# Interface mutations in a minibinder against a Jeotgalibacillus phosphotransferase B protein

Target sequence: MKEKIGALDLLQHSRHDWMNRLQIIKGNLELANVERAREVIEEIVIEMRQEAQLSALGVPHLSEWLLTYNWVRRARLMVKFEVLTDGRLPIEMDPTLYEWLKGVVDKLEQSVCDGVDNELYFIMEIDQEQSAFHVTIEYEGGELKDSPKNWLKDINCKRVEPALTWYGSTSTQFAVKASFELFPVSR

Starting binder sequence: PKDAKKMSVEELVANLKRDGKAYEEGRGGDEAIKAMKVYMHALMAKIEKSGNKTQLSDEQLKVIIESHKILREYFAKNGLSFRFTPQ

Backbone model:
């Protein structure tokens, strides 16, 4: 069990990640595959914008966890995110969001199969009109051992749970929107 | 063209599938994306109003997930974000 990742460990993971990216670009240039090198650079620019938008949300435990999940866990699940809006959330939402989204990943990790590409997306949007923060969760991968409609209700953080709007659930895909009030009552 | 707010779930999903295919095959361009945005917003609004009573088929869910991916990728490449709520 890891309780916290130290700053030196994070810097080492970040350095290795950048070295891998630079080697891919360099390799394509050495092979005169200029268009592929350009595509890789564009992908990196898009990723950096998404990371900046996540960091700017004002929810540090959630942000740090999402930014580093794929570095520090060799899980059977790839976790990706997109942030669709600019803006800041109240810091008081950070523990609820972190605990709930981590709970989703923990439950999903128990439900996925080895040997298949399992992908989970968290698509985040601030909705000022409804005073809500929406996290749309989309999964695609192998067959799930347990229905997400059942275990999403079991994610208990002793806090106000999000309202769920289901778009659908099959054995290999699901899509659901979790809606959190922007100014929840304290724990 | 027909007001998307008046379309059924089945019509909205069919239109998303049609325009998504046209876009991926290079026939639709920016106009296909503009249409998909309208259909997706109308569809999300209908599902949300139903209070989880809408039952989508496996194929309909697949179209929705694929359409979200197309929209998010298009706007990300242009330095923008696709919002699920209407702008």
């Amino acid at each position: 069990m890891k309780e916290k990742i130290g700053a030196l460990d994070l810097l080492q993971h970040s350095r290795h990640d950048w070295m891998n990216r630079l080697q891919i670009i360099k390799g394509n240039l050495e092979l005169a595959n200029v268009e592929r090198a350009r595509e890789v650079i564009e992908e990196i620019v898009i990723e950096m914008r998404q990371e900046a938008q996540l960091s700017a949300l004002g929810v540090p435990h959630l942000s740090e966890w999402l930014l580093t999940y794929n570095w520090v866990r060799r899980a059977r699940l790839m976790v990706k995110f997109e942030v669709l809006t600019d803006g800041r959330l109240p810091i008081e939402m950070d523990p609820t969001l972190y605990e709930w989204l981590k709970g989703v990943v923990d439950k999903l990790e128990q439900s996925v199969c080895d040997g298949v590409d399992n992908e989970l997306y968290f698509i985040m949007e601030i909705d000022q009109e409804q005073s809500a923060f929406h996290v749309t969760i989309e999964y695609e991968g192998g067959e799930l051992k347990d229905s997400p409609k059942n275990w999403l209700k079991d994610i208990n953080c002793k806090r106000v749970e999000p309202a769920l709007t289901w778009y659908g659930s099959t054995s290999t895909q699901f899509a659901v929107k979790a809606s959190f009030e922007l100014f929840p009552v304290s724990r | 063209p027909k007001d998307a707010k008046k379309m059924s779930v089945e019509e909205l999903v069919a239109n998303l599938k049609r325009d998504g295919k046209a876009y991926e095959e290079g026939r639709g361009g920016d106009e296909a994306i503009k249409a998909m945005k309208v259909y997706m917003h109308a569809l999300m609004a209908k599902i949300e109003k139903s209070g989880n009573k809408t039952q989508l088929s496996d194929e309909q869910l697949k179209v929705i997930i694929e359409s979200h991916k197309i929209l998010r990728e298009y706007f990300a490449k242009n330095g923008l974000s696709f919002r699920f709520t209407p702008q």

The target was the sporulation initiation phosphotransferase B C-terminal domain-containing protein from Jeotgalibacillus, and the binder was an 87-residue minibinder. All structures and binding effects described here were computed, and none has been tested by experiment.

The site lay mainly on the target's β-strands. In the starting design, binder helix 2 and the following loop gathered around target Y167. Binder helix 3 ran from target T170, past Q173 and A175, to the acidic residues E138 and E82, and the binder's C-terminal loop lay along target E125. Each mutant was compared with the template, meaning the best design up to that point. All mutations were in the binder.

## 1. N52Y + R72A

Predicted binding was much weaker for N52Y + R72A than for the starting design. Binder N52, in the loop after helix 2, had hydrogen-bonded to the backbone of target L164 and W166. Binder R72, on helix 3, had rested against target I123 and formed salt bridges with E82 and E138. The mutant could not be placed reliably on the target. Removing a positive charge from an acidic patch was a plausible cause, although the tyrosine may also have contributed.

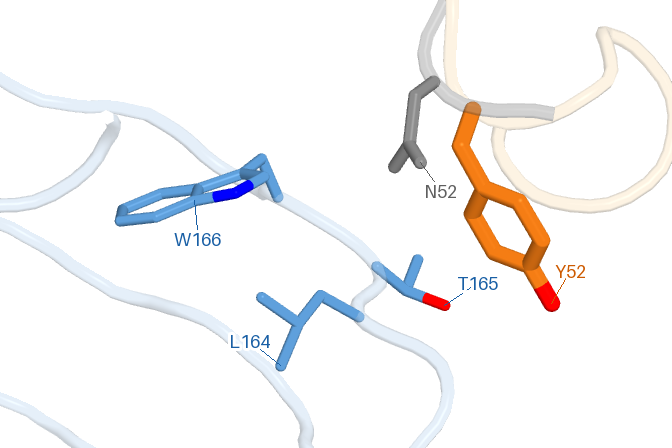
N52Y overlaid on the template's pose, with the old side chain in gray, the new one in orange and target L164, T165 and W166 in blue. In every panel, a dashed line is a polar contact in that particular model; the text counts only contacts that most of the models share.

## 2. L56Y + F84R

The pair L56Y + F84R was predicted to be highly deleterious. Both positions lay in binder loops, where L56 had leaned on target Y167, and F84 had contacted target T136 while its backbone hydrogen-bonded to target E125. No dependable binding geometry emerged. A bulkier ring at 56 or a charge replacing the hydrophobic side chain at 84 could each have been responsible.

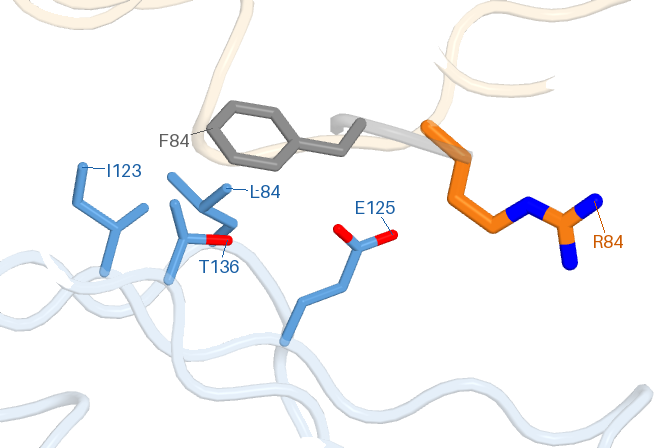
F84R superimposed on the template's pose, with target L84, I123, E125 and T136.

## 3. I65E

On its own, I65E was predicted to weaken binding greatly. The isoleucine, on helix 3, had packed against target Q173 and A175, whereas the mutant's position on the target was uncertain. Glutamate probably suited this spot poorly because a carboxylate is costly to bury and would lie near acidic target E138.

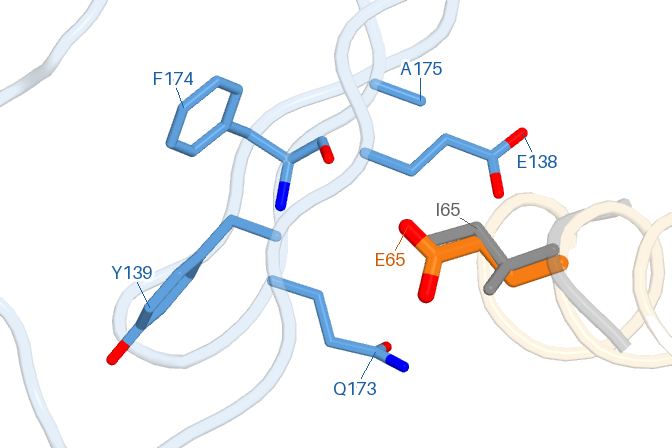
I65E laid onto the template's pose, among target E138, Y139, Q173, F174 and A175.

## 4. K62L + F84N

The predicted effect of K62L + F84N was strongly negative. Binder K62, on helix 3, had only grazed target Q173, while binder F84 had engaged target E125 and T136. The modelled complex was too uncertain to supply new contacts. Exchanging the phenyl ring for a small polar amide seemed the likelier cause, given the marginal role of K62, but the mutations were not separated.

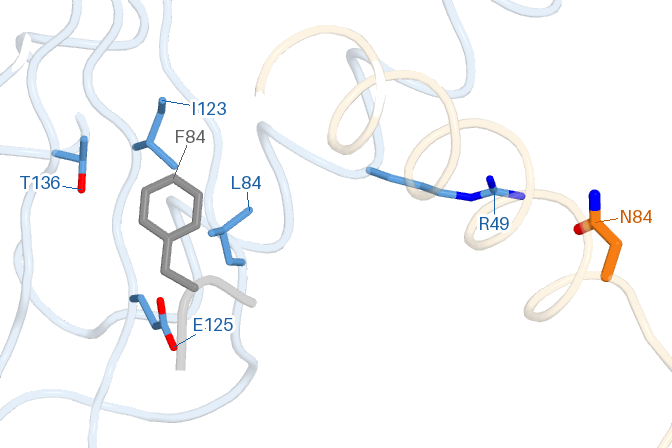
F84N placed on the template's pose, near target R49, L84, I123, E125 and T136.

## 5. S81L

S81L was predicted to be severely damaging. The serine, in the binder's C-terminal loop, had sat against target L84. Although leucine might seem a natural partner for that residue, the mutant had no well-defined placement. The loop may have lacked room for the larger side chain, but the contacts did not establish a cause.

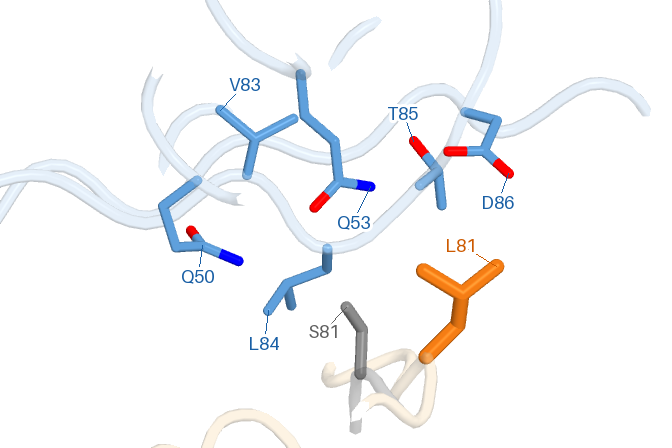
S81L with target Q50, Q53 and the stretch from V83 to D86.

## 6. A76I

Predicted binding was much stronger with A76I, and this mutant became the template. The alanine, late in helix 3, had contacted target I46, whereas isoleucine packed against target Q50, E82 and L84. The larger branched side chain probably filled space between the target's helix and sheet that a methyl group could not reach.

Other contacts shifted as well. Binder K69, R72 and K77 gained packing against target Y121, L84 and I46, respectively, while binder L56, S81 and R83 lost theirs against target Y167, L84 and T85. This suggested that helix 3 had settled more closely onto the target.

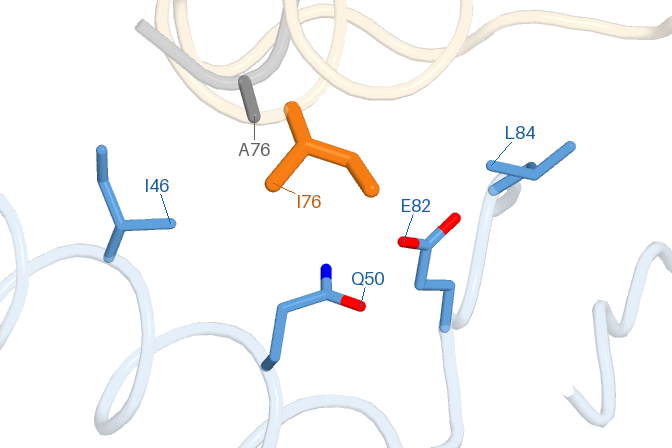
A76I beside target I46, Q50, E82 and L84.

## 7. K62S + I65K

Added to the A76I template, K62S + I65K was predicted to weaken binding sharply. Binder I65 had packed against target E140, Q173 and A175. Lysine instead lay against target E138, formed a salt bridge with E140, and hydrogen-bonded to Q173 and the Y139 backbone. Binder S62 turned a glancing contact with target Q173 into a hydrogen bond, and binder D58 gained hydrogen bonds to target T170 and Q173.

However, binder L61 lost its packing against target S169, as did binder H68 against target I123 and E138. The added polar contacts apparently did not compensate. Together with I65E, this pointed to a preference for a nonpolar residue at 65 over either charge.

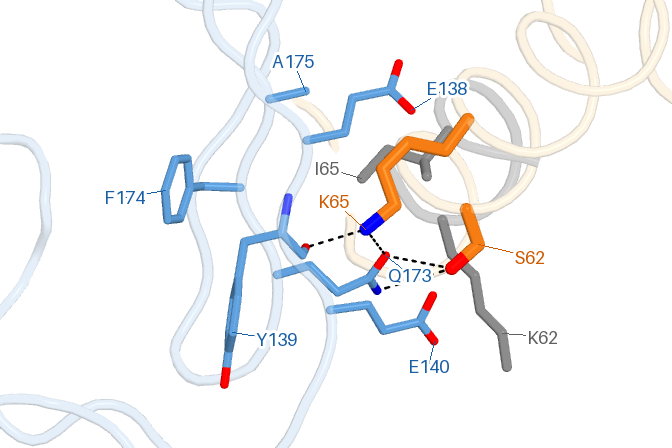
I65K and K62S with target E138, Y139, E140, Q173 and A175.

## 8. I47M + F84M

I47M + F84M had a negative predicted effect. On helix 2, methionine at 47 kept the isoleucine's contact with target Y167. Binder F84 had packed against target L84 and made a backbone hydrogen bond to target E125, but M84 only brushed those residues. Binder I65 also lost contact with target E140, and binder R83 lost a salt bridge to target E129. The flexible methionine may have loosened the C-terminal loop, although a cost from I47M could not be excluded.

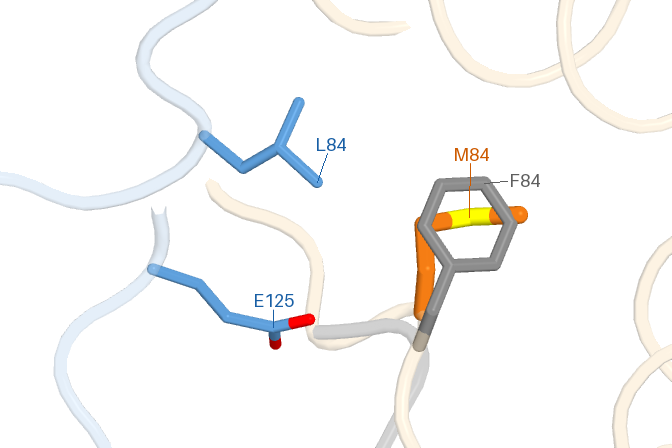
F84M next to target L84 and E125.

## 9. F84I

F84I was predicted to be neutral, and the template kept phenylalanine. Isoleucine gave up the packing against target L84 but preserved the backbone hydrogen bond to target E125. Comparison with the methionine mutant suggested that holding this backbone in place mattered more than the aromatic ring itself.

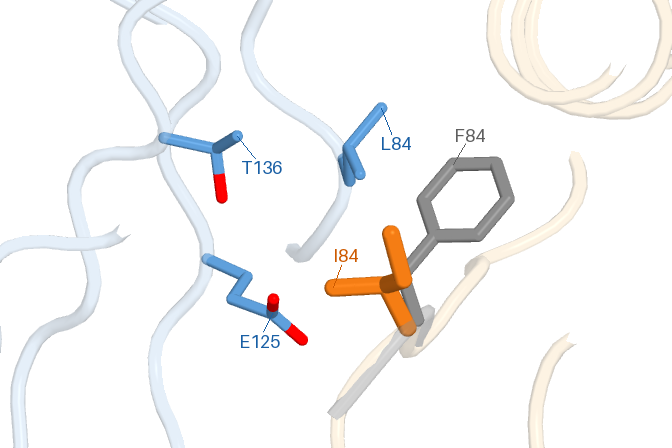
F84I with target L84, E125 and T136.

## 10. D58E + I64F

D58E + I64F was predicted to be highly beneficial, and both helix 3 mutations joined A76I in the template. Glutamate at 58 rested on target T170, as aspartate had. Binder I64 had made no persistent target contact, whereas F64 reached target Y167 and A175. In the preceding loop, binder Q55 gained a hydrogen bond to target K149 and packing against W166, and the backbone of binder L56 paired with that of target Y167.

The phenyl ring probably filled a gap over the sheet and helped seat the loop. The contacts therefore pointed toward I64F, but neither mutation was examined alone.

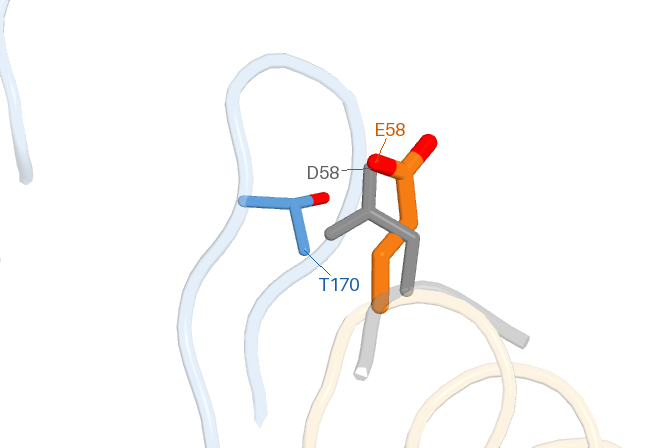
D58E beside target T170.

## 11. R72M + P86A

Relative to the new template, R72M + P86A gave weaker predicted binding. Methionine at 72 still packed against target E82 and I123, but lacked the arginine's contact with L84 and its salt bridges to E82 and E138. Near the binder's C-terminus, P86 had made no lasting contact, and alanine scarcely reached target Q130. Binder I76 and F82 also lost contacts with target L84, as did binder I65 with target A175. Like the mutant containing R72A, this one suggested that the acidic patch favored a positive partner.

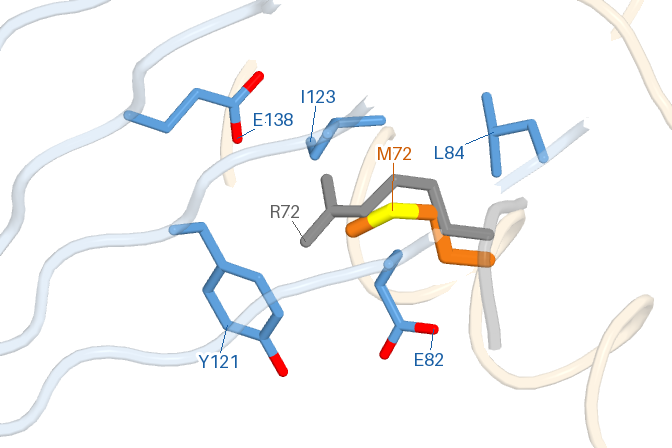
R72M among target E82, L84, Y121, I123 and E138.

## 12. Q55R + R83L

Q55R + R83L was predicted to be tolerated, with no clear gain, and was not carried forward. Arginine at 55 stayed against target W166 but replaced the hydrogen bond to target K149 with a close approach of like charges. Leucine at 83 lost the salt bridge to target D127 while packing against E125 and D127, and binder S81 gained a hydrogen bond to the target L84 backbone. Either these loop changes offset one another or the lost polar contacts had contributed little.

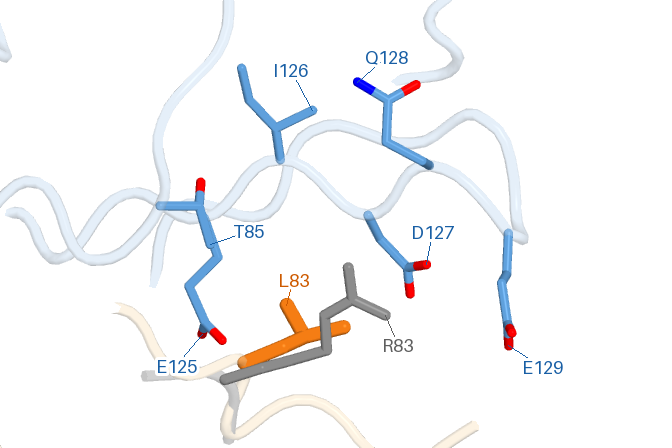
R83L with target T85 and the segment from E125 to E129.

## 13. N52Y + F64V

The combination N52Y + F64V was predicted to be deleterious. Tyrosine at 52 kept the hydrogen bond to the target L164 backbone, lost the one to W166, and lay along L164, T165 and W166. Valine at 64 had no stable contact where phenylalanine had met target Y167 and A175. Binder Q55 no longer packed against target W166, and the backbone pairing of binder L56 with target Y167 disappeared. Those contacts had arrived with F64, which supported a role for the ring in seating the loop, though N52Y may have shared the blame.

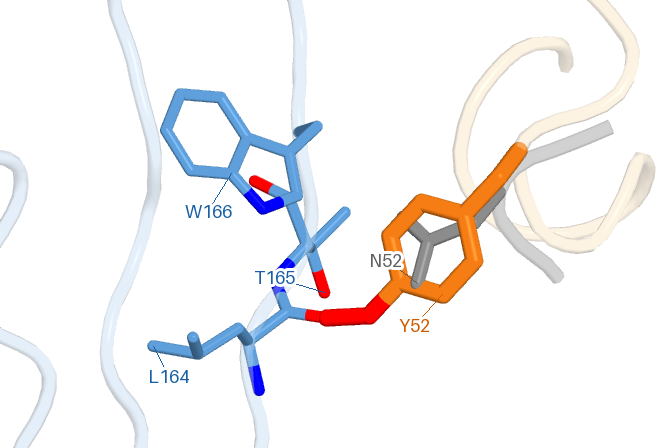
N52Y alongside target L164, T165 and W166.

## 14. L56V

Predicted binding was essentially unchanged by L56V, so the template retained leucine. Valine preserved the backbone hydrogen bond with target Y167 but no longer packed against that residue. Binder Q55 gained contact with target Y167, while binder I65 lost contact with target A175. The backbone interaction appeared to matter more here than the leucine's extra length.

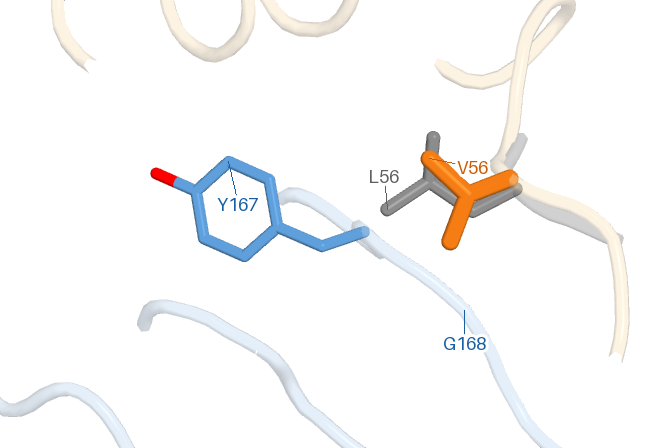
L56V near target Y167 and G168.

## 15. L61E + I65V

L61E + I65V had a large negative predicted effect. On helix 3, L61 had covered target G168, S169 and Q173. Glutamate stayed against target G168 and Q173 and exchanged the S169 packing for a hydrogen bond to that residue's backbone. Binder I65 had packed against target E140, Q173 and A175, whereas the shorter valine merely skimmed E138, Q173 and A175. Partial burial of a charge and thinner nonpolar packing were both plausible causes.

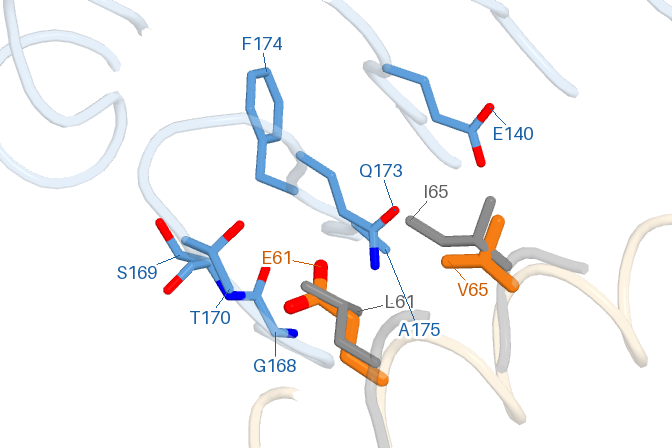
L61E and I65V with target E140, G168, S169, Q173 and A175.

## 16. I47F + S81V

The predicted effect of I47F + S81V was negligible, and neither mutation was kept. Phenylalanine at 47 rested on target Y167, as isoleucine had. Binder position 81 remained peripheral, with serine lightly touching target L84 and D86, and valine L84 and T85. Binder N52 gained packing against target W166, while binder E48 lost its contact with target T165 and its hydrogen bond to Y167. The contrast with S81L could have reflected either valine's smaller size or the different template.

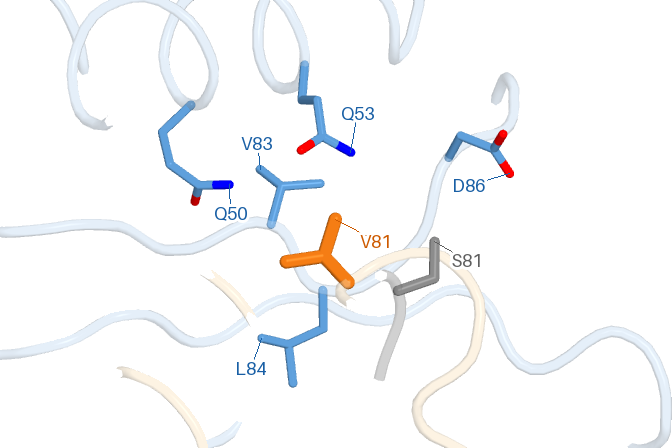
S81V with target Q50, Q53, V83, L84 and D86.

## Final design and target preferences

The best design was mutant 10, which carried D58E + I64F + A76I. Its predicted binding was much stronger than that of the starting design, and its interface was modelled with confidence.

Final binder sequence: PKDAKKMSVEELVANLKRDGKAYEEGRGGDEAIKAMKVYMHALMAKIEKSGNKTQLSEEQLKVFIESHKILREYFIKNGLSFRFTPQ

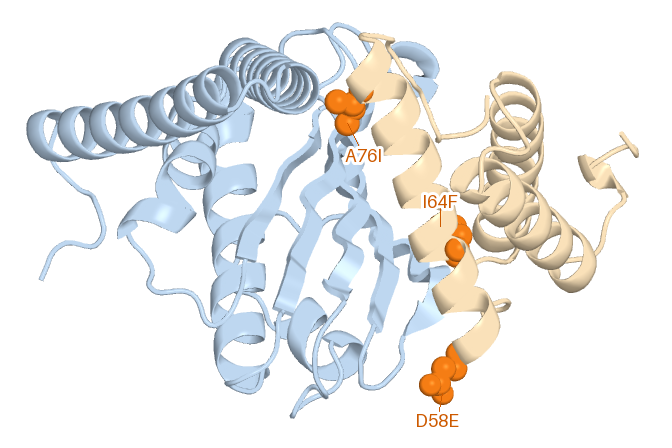
The final complex, with the target in pale blue, the binder in pale orange and the side chains of D58E, I64F and A76I as orange spheres.

The predictions favored an interface carried by binder helix 3, with nonpolar side chains large enough to reach the target. These were leucine at 61 over target G168 and S169, phenylalanine at 64 against Y167 and A175, isoleucine at 65 against Q173 and A175, and isoleucine at 76 against Q50, E82 and L84. They also favored arginine at binder position 72, facing target E82 and E138. Single mutations supported the choices at 65 and 76, while the others, including glutamate at 58, rested on paired mutations.

On either side of this helix, the favored designs kept backbone hydrogen bonds from binder 56 to target Y167 and from binder 84 to target E125. Leucine or valine served at 56, and phenylalanine or isoleucine at 84, while binder positions 47, 55 and 83 accepted some variation. The predictions argued against a charge at 61 or 65, a small side chain at 64 or 76, loss of the positive charge at 72, a polar or flexible residue at 84 and, at least in the starting design, leucine at 81. New hydrogen bonds and salt bridges along helix 3 brought no predicted benefit when they came at the expense of nonpolar packing.